The target is a DUF2769 domain-containing protein from Methanomicrobiales.

Target sequence: MDKFTEMREKMDKMPAEEKEQAMIKNRSMCICGECPTYSSCMKEKDELLYCLNGKSVCPAVMKGCICPTCPVTGMMGLGKAYYCARGSEQELRGK

Starting nanobody, numbered sequentially along the chain: QVQLVESGGGLVQAGGSLRLSCAASGATISTLSMTWFRQAPGKEREFVAAVLAGSGLTTYLPSVKGRFTISRDNAKNTVYLQMSSLKPEDTAVYYCGGYDPYRPSPDGWYIYWGQGTQVTVSS

Computed backbone of the complex, before any changes:
């Protein structure tokens, strides 16, 4: 079982309050706002954590990606790119 | 062909300091995002610190923030990890990695890895 699957299963078992605190922590570490692909639309909507939450509601033009340097993707063992344009890690895995 | 060579590891007492170096050849590091990872025996590789191409923004694993500093010397084509206030839990093999953030495919990253340098922190 890979690291992402283990962490997803752990989060699925969390009480709602603990899950909310985990997501707050993840937002504080998220660097999507520094990404070349992060647009003014995304900033105005305060979107972050595309790797976990899914693709942006804004049009996304792939101008570069910084996910390998992100503490969140590093801690979760994520290796895909352009989550903001394509969907979350779970969605890109096909489940 | 890009090569990354880590150096500067060793044995140090808790509370001590070390400076790791990652010398790159075959690519200009100013165009790459550079990352340090570490792996302790029996554990998965763990993100430690990164410096972004272009902006130079630095990011850190929360447990090392304030103790470790990543920096880049473009003239020497080298990335450093300055480690201070070292703890036994920092014991690991430290790896330098790099990628071009403007050329990644949608399905993955181009990641260059070094051979690693051992850091051992004794109590």
């Amino acid at each position: 079982m890979d690291k992402f699957t283990e962490m997803r299963e752990k989060m699925d078992k969390m009480p709602a309050e603990e899950k909310e605190q985990a997501m707050i922590k993840n937002r504080s570490m998220c660097i999507c706002g520094e990404c070349p692909t992060y647009s003014s639309c995304m900033k105005e909507k305060d979107e972050l954590l595309y790797c976990l939450n899914g693709k942006s509601v804004c049009p996304a033009v792939m101008k570069g990606c910084i996910c390998p340097t992100c503490p969140v993707t590093g801690m979760m063992g994520l290796g895909k790119a352009y989550y903001c344009a394509r969907g979350s890690e779970q969605e890109l895995r096909g489940k | 062909q890009v090569q990354l060579v880590e150096s500067g590891g060793g044995l140090v007492q808790a509370g001590g300091s070390l400076r790791l170096s990652c010398a790159a050849s075959g690519a200009t590091i100013s165009t790459l995002s550079m990352t340090w990872f570490r792996q302790a025996p029996g554990k998965e590789r763990e993100f430690v610190a990164a410096v972004l191409a272009g902006s130079g923004l630095t990011t850190y694993l929360p447990s090392v923030k304030g103790r470790f500093t990543i920096s880049r010397d473009n003239a020497k084509n080298t990335v450093y990890l300055q480690m201070s206030s070292l703890k036994p839990e920092d014991t690991a093999v430290y790896y330098c990695g790099g990628y071009d953030p403007y050329r990644p495919s949608p399905d993955g990253w181009y990641i260059y890895w070094g051979q690693g340098t051992q850091v051992t922190v004794s109590s």

All structures and binding outcomes here come from computer prediction, with nothing measured in the lab.

The starting nanobody is the first template. It has no reliable placement on the target, so its residues have no known contacts. The first variant combines S33->D in CDR1 with Y99->L in CDR3. With these mutations, the binder appears in the prediction to bind less tightly. It also lacks a reliable placement, so contacts cannot explain the decline.

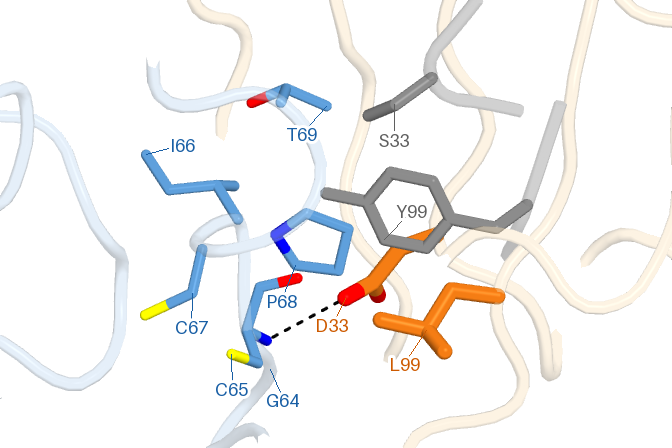
The binder's S33->D and Y99->L with target residues G64 through T69, showing old side chains in gray, new ones in orange and the target's residues in blue. In every panel, a dashed line is a polar contact in that particular model; the discussion ignores those that don't recur across predictions.

With Y99->R and Y102->H, which replace two CDR3 tyrosines on the same template, predicted binding comes out weaker. The pose remains uncertain. Both changes give up some hydrophobic ring surface, but their effects cannot be separated.

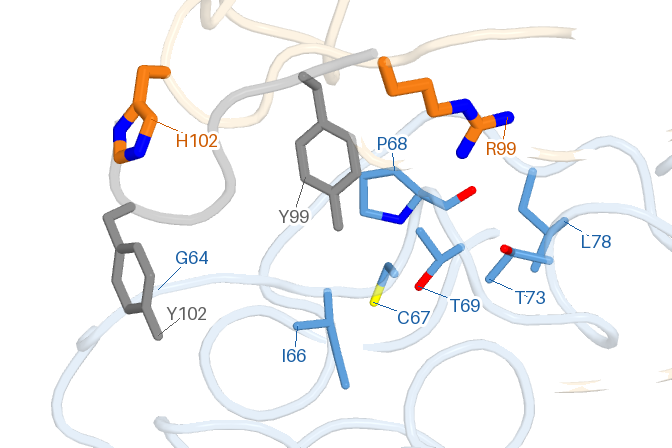
Y99->R and Y102->H, with target residues including G64, I66, P68 and T69.

Next, Y99->R is paired with T35->E in CDR1, putting charges at two neutral positions. Benchmarked against the template, this variant ranks lower for predicted binding, again without a settled pose. All three variants so far remove Y99, which hints that it matters, though each carries a second mutation.

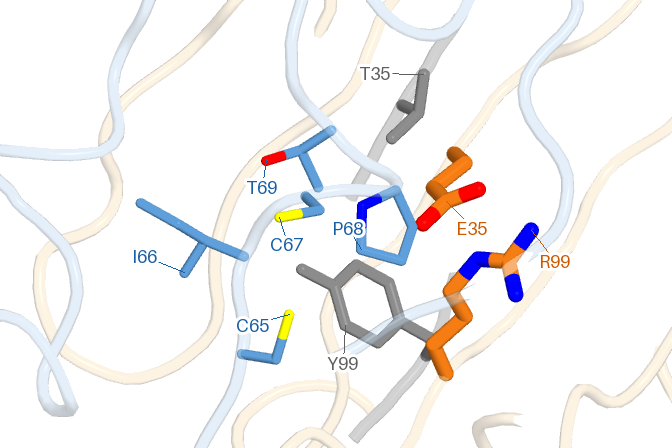
T35->E and Y99->R, with target residues C65 through T69.

D107->W and I111->N, both in CDR3, exchange an acid for a large ring and a hydrophobic side chain for an amide. Judged by the prediction, this variant may well bind about as tightly as the template. Its position on the target is still unresolved, and neither mutation is kept.

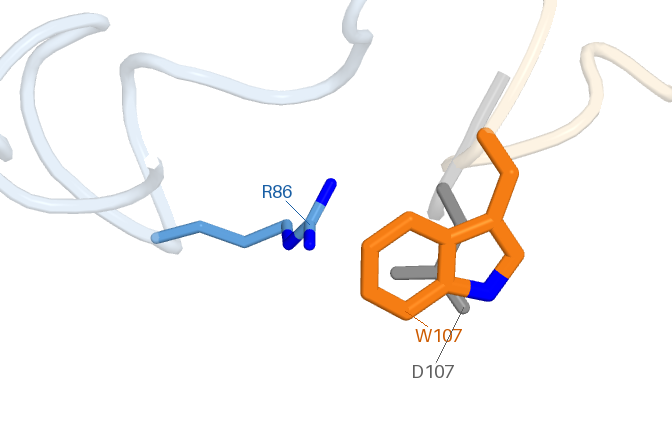
D107->W, with target residue R86.

A53->R in CDR2 and I111->H in CDR3 replace two nonpolar residues with polar ones. With this pair, the binder appears in the model to bind more tightly, and it becomes the template. There is now a credible pose, yet neither R53 nor H111 makes a lasting contact with the target. The benefit may be indirect, perhaps through the shape of the loops, and cannot be assigned to either mutation.

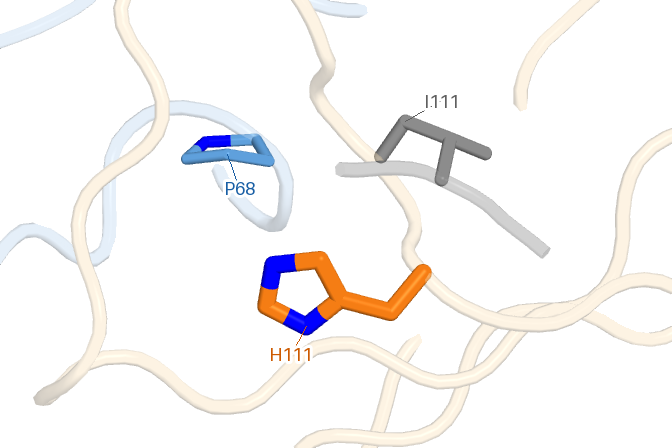
I111->H, with target residue P68.

In this pose, the binder's L52 rests against the target's I31, I66 and T69, while its CDR2 neighbor S55 grazes the target's E34. With L52->W and S55->A, predicted binding comes out far weaker than for the template, and the pose becomes unreliable. Leucine suits a patch built from two isoleucines and a threonine, and tryptophan may be too bulky for it. The loss of the serine could also contribute.

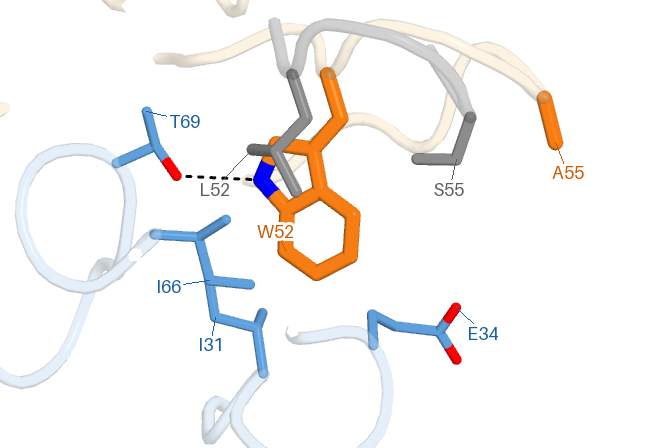
L52->W and S55->A, with target residues I31, E34, I66 and T69.

The next variant combines S55->Y, at that light contact with E34, and Y110->T in CDR3. The binder's Y110 lies against the target's P68 and hydrogen bonds to its backbone. Against the template, the variant ranks far lower for predicted binding and has no dependable pose. Threonine may be too short to reach P68, or tyrosine at 55 may crowd the edge of the interface.

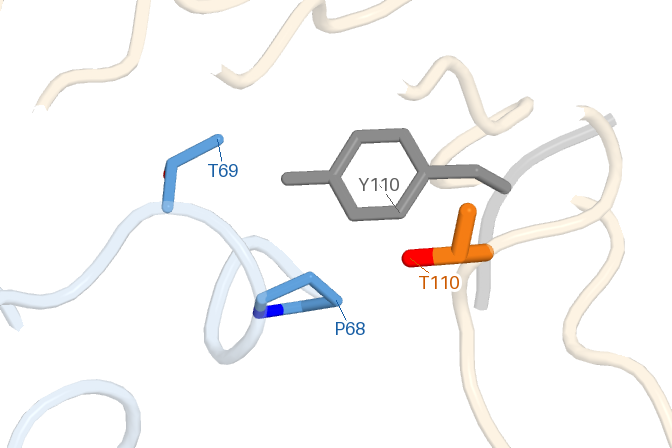
Y110->T, with target residues P68 and T69.

L52->H alters the leucine facing I31, I66 and T69, and Y99->E replaces a tyrosine that contacts the target's P68 and hydrogen bonds to the backbone of its C65. This variant may well bind far less tightly than the template, according to the prediction. No clear pose survives. Both mutations bring polar groups to largely nonpolar surfaces, where shedding their water would probably cost more than any new contact repays.

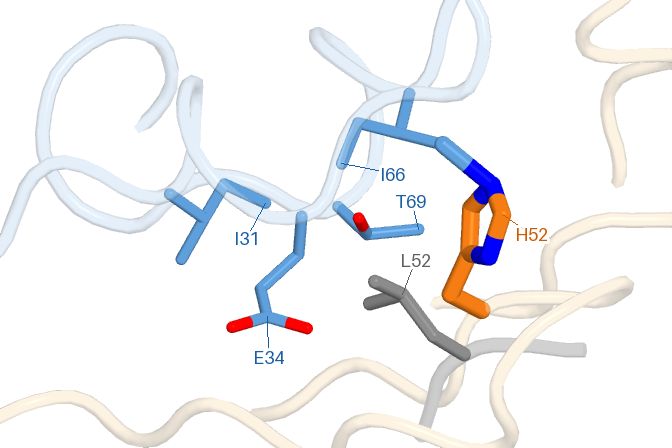
L52->H, with target residues I31, E34, I66 and T69.

Y102->K changes a single CDR3 residue, a tyrosine that sits against the target's P36. With it, the binder is predicted to bind far less tightly, and its placement becomes uncertain. Here the mutation stands alone, so the loss belongs to it. An aromatic face makes a good partner for a proline ring, and a flexible, charged lysine is probably a poor substitute.

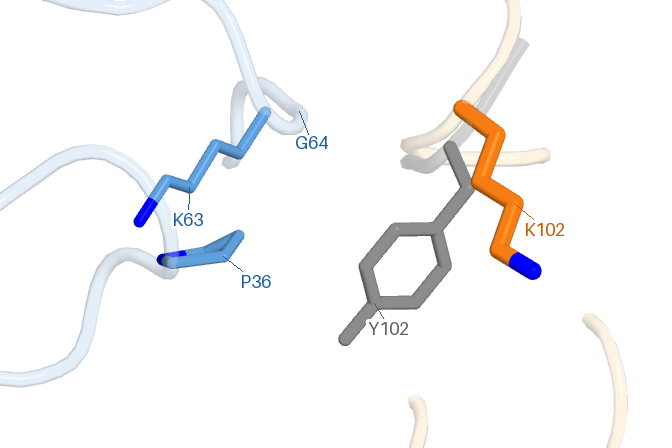
Y102->K, with target residues P36, K63 and G64.

S33->P replaces a serine that brushes the target's T69, and Y99->A removes the side chain that meets C65 and P68. Computed binding comes out far weaker than for the template, with no trustworthy pose. Alanine likely leaves a gap beside P68, while proline may distort the CDR1 backbone.

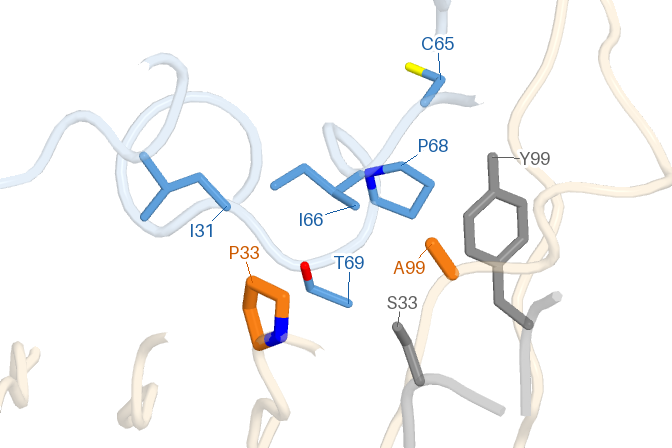
S33->P and Y99->A, with target residues I31, C65, I66, P68 and T69.

Y99->F removes only the hydroxyl from the tyrosine that touches P68 and bonds to the C65 backbone. Benchmarked against the template, this variant ranks about equally for predicted binding and is not kept. F99 lacks the hydrogen bond but nestles against the target's I66, P68 and T69. This suggests that the ring matters more than the hydroxyl, consistent with the poorer predictions for variants carrying leucine, arginine, glutamate or alanine here.

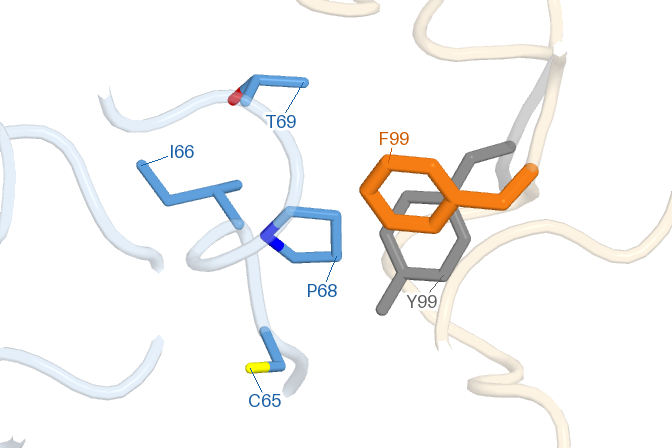
Y99->F, with target residues C65, I66, P68 and T69.

P104->M changes a CDR3 proline that leans on the target's Y82. Taken alone, this mutation may well tighten binding, as modelled, and the variant becomes the template. M104 keeps the Y82 contact, reaches the target's C65 and P68, and forms a hydrogen bond from its own backbone to Y82. Elsewhere, the binder's P106 gains a contact with the target's M62, while Y110 loses both its interactions with P68. Methionine's long, flexible side chain probably fills this nonpolar area better, and replacing proline also frees a backbone NH for hydrogen bonding.

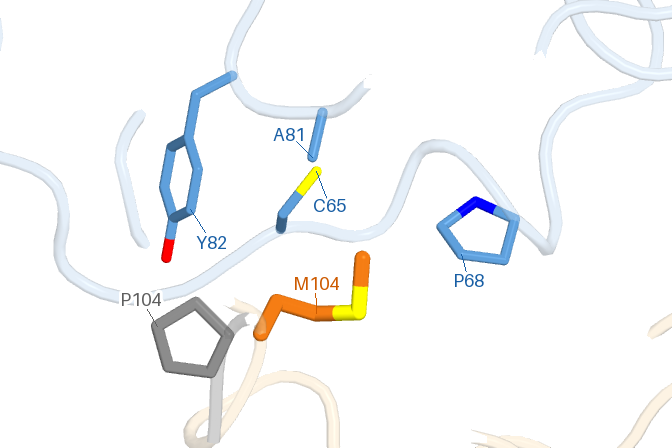
P104->M, with target residues C65, P68, A81 and Y82.

I29->V in CDR1 and Y110->I in CDR3 alter two residues with no consistent target contact in this template. With both, the binder appears in the prediction to bind about as tightly, and the template stays. V29 remains out of contact and I110 just skims the target's P68. The ring at 110 thus seems dispensable, at least with M104 in place.

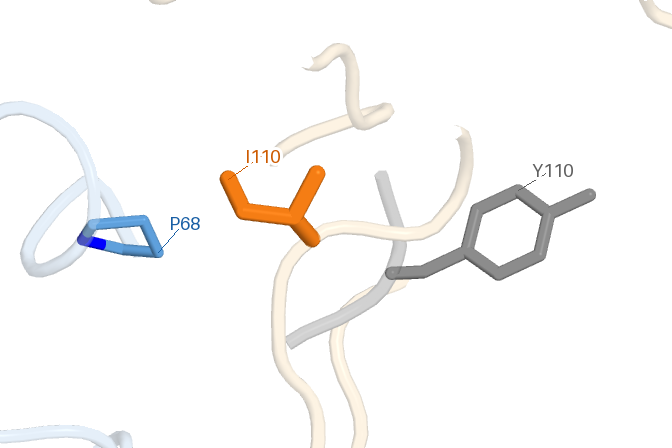
Y110->I, with target residue P68.

G54->K in CDR2 and G108->F in CDR3 add side chains to two glycines that do not engage the target. With this pair, predicted binding comes out stronger, and the variant becomes the template. Neither new residue makes a lasting contact. In fact, the binder's M104 loses its packing against Y82, P106 loses a backbone hydrogen bond to the target's R86, and W109 leaves the target's G79. Contacts do not explain the gain, though replacing either glycine might stiffen a loop in a useful shape.

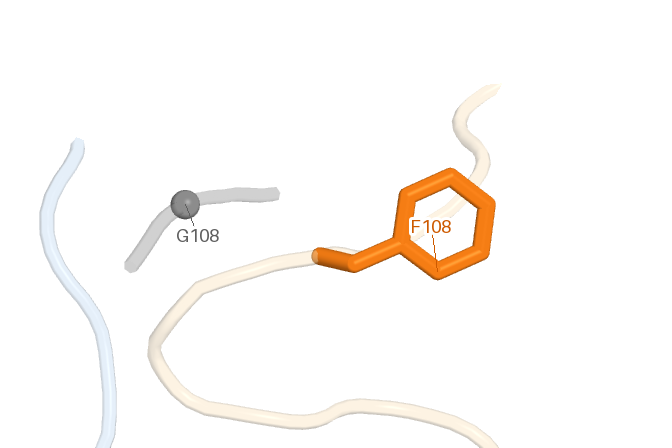
G108->F, with the old binder laid onto the new pose and no target residue near enough to draw.

Y99->L and M104->V shrink two CDR3 residues. Y99 touches the target's P68 and T69 and bonds to the C65 backbone, while M104 touches C65, P68 and A81 and bonds through its backbone to Y82. Against the template, this variant ranks far lower for predicted binding. L99 retains P68 and T69 but lacks the hydrogen bond, and V104 keeps the bond to Y82 but packs only against C65. The binder's L52 also loses I66 and T69. Lost nonpolar contact probably outweighs what is gained at the target's R86, a salt bridge from D107 and a backbone hydrogen bond from P106.

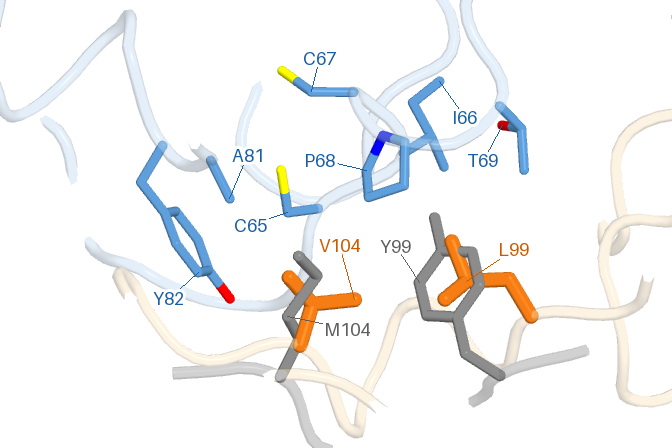
Y99->L and M104->V, with target residues C65 through T69, A81 and Y82.

S33->E lengthens the serine that brushes T69, and P106->K replaces a proline set against the target's M62, Y82 and R86. By the prediction, this variant may well bind less tightly than the template, and it is not kept. E33 presses against T69. K106 retains M62 and R86 and forms backbone hydrogen bonds with A81 and R86, but it loses Y82 and puts a positive charge near that of R86. Other contacts shift too: the binder's L52 trades I31 for E34, Y102 reaches K63 and W109 bonds to the G79 backbone, while L61 leaves M75 and M104 loses its bond to Y82. Charge repulsion and the loss of proline's rigidity are plausible causes, although E33 may share the responsibility.

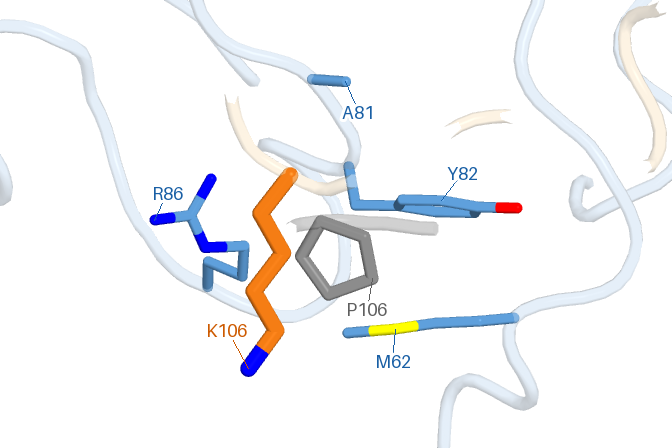
S33->E and P106->K, viewed at P106->K with target residues M62, A81, Y82 and R86.

The best design overall carries A53->R, G54->K, P104->M, G108->F and I111->H. It is predicted to bind far better than the starting nanobody, with moderate confidence in the modelled interface.

Final sequence: QVQLVESGGGLVQAGGSLRLSCAASGATISTLSMTWFRQAPGKEREFVAAVLRKSGLTTYLPSVKGRFTISRDNAKNTVYLQMSSLKPEDTAVYYCGGYDPYRMSPDFWYHYWGQGTQVTVSS

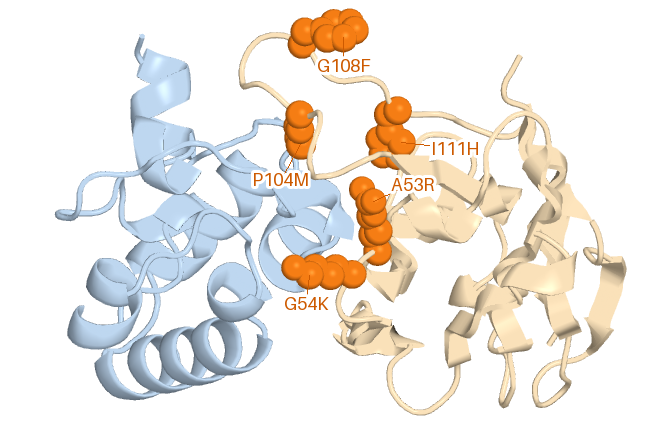
The final complex, with the target in pale blue, the binder in pale orange and side chains that differ from the start as orange spheres.

Against this target, the predictions favor close, mostly nonpolar coverage of the stretch from C65 to T69 and its neighbors. In the binder, that means an aromatic ring at 99 against P68 and T69, with the hydroxyl optional, and a long hydrophobic side chain such as methionine at 104 against C65, P68 and A81. They also favor keeping leucine at 52 against I31, I66 and T69, tyrosine at 102 against P36, and proline at 106 against M62, Y82 and R86.

Untested binder residues complete the modelled interface. F47, A50, L57 and T59 cover the target around I31 and T69, and L61 and P62 meet its M75. T59 and P101 hydrogen bond to the backbones of the target's T69 and C65, and the binder's E46 forms a salt bridge with the target's K3. Positions 53, 54, 108 and 111 make no lasting contact, yet their mutations improve predicted binding as the pairs tested and are worth retaining.

The predictions argue against lysine at 102 most directly. Less certainly, since these changes came in pairs, they discourage small or charged residues at 99, a short side chain at 104, bulky or polar rings at 52, and a positive charge at 106 beside the target's R86.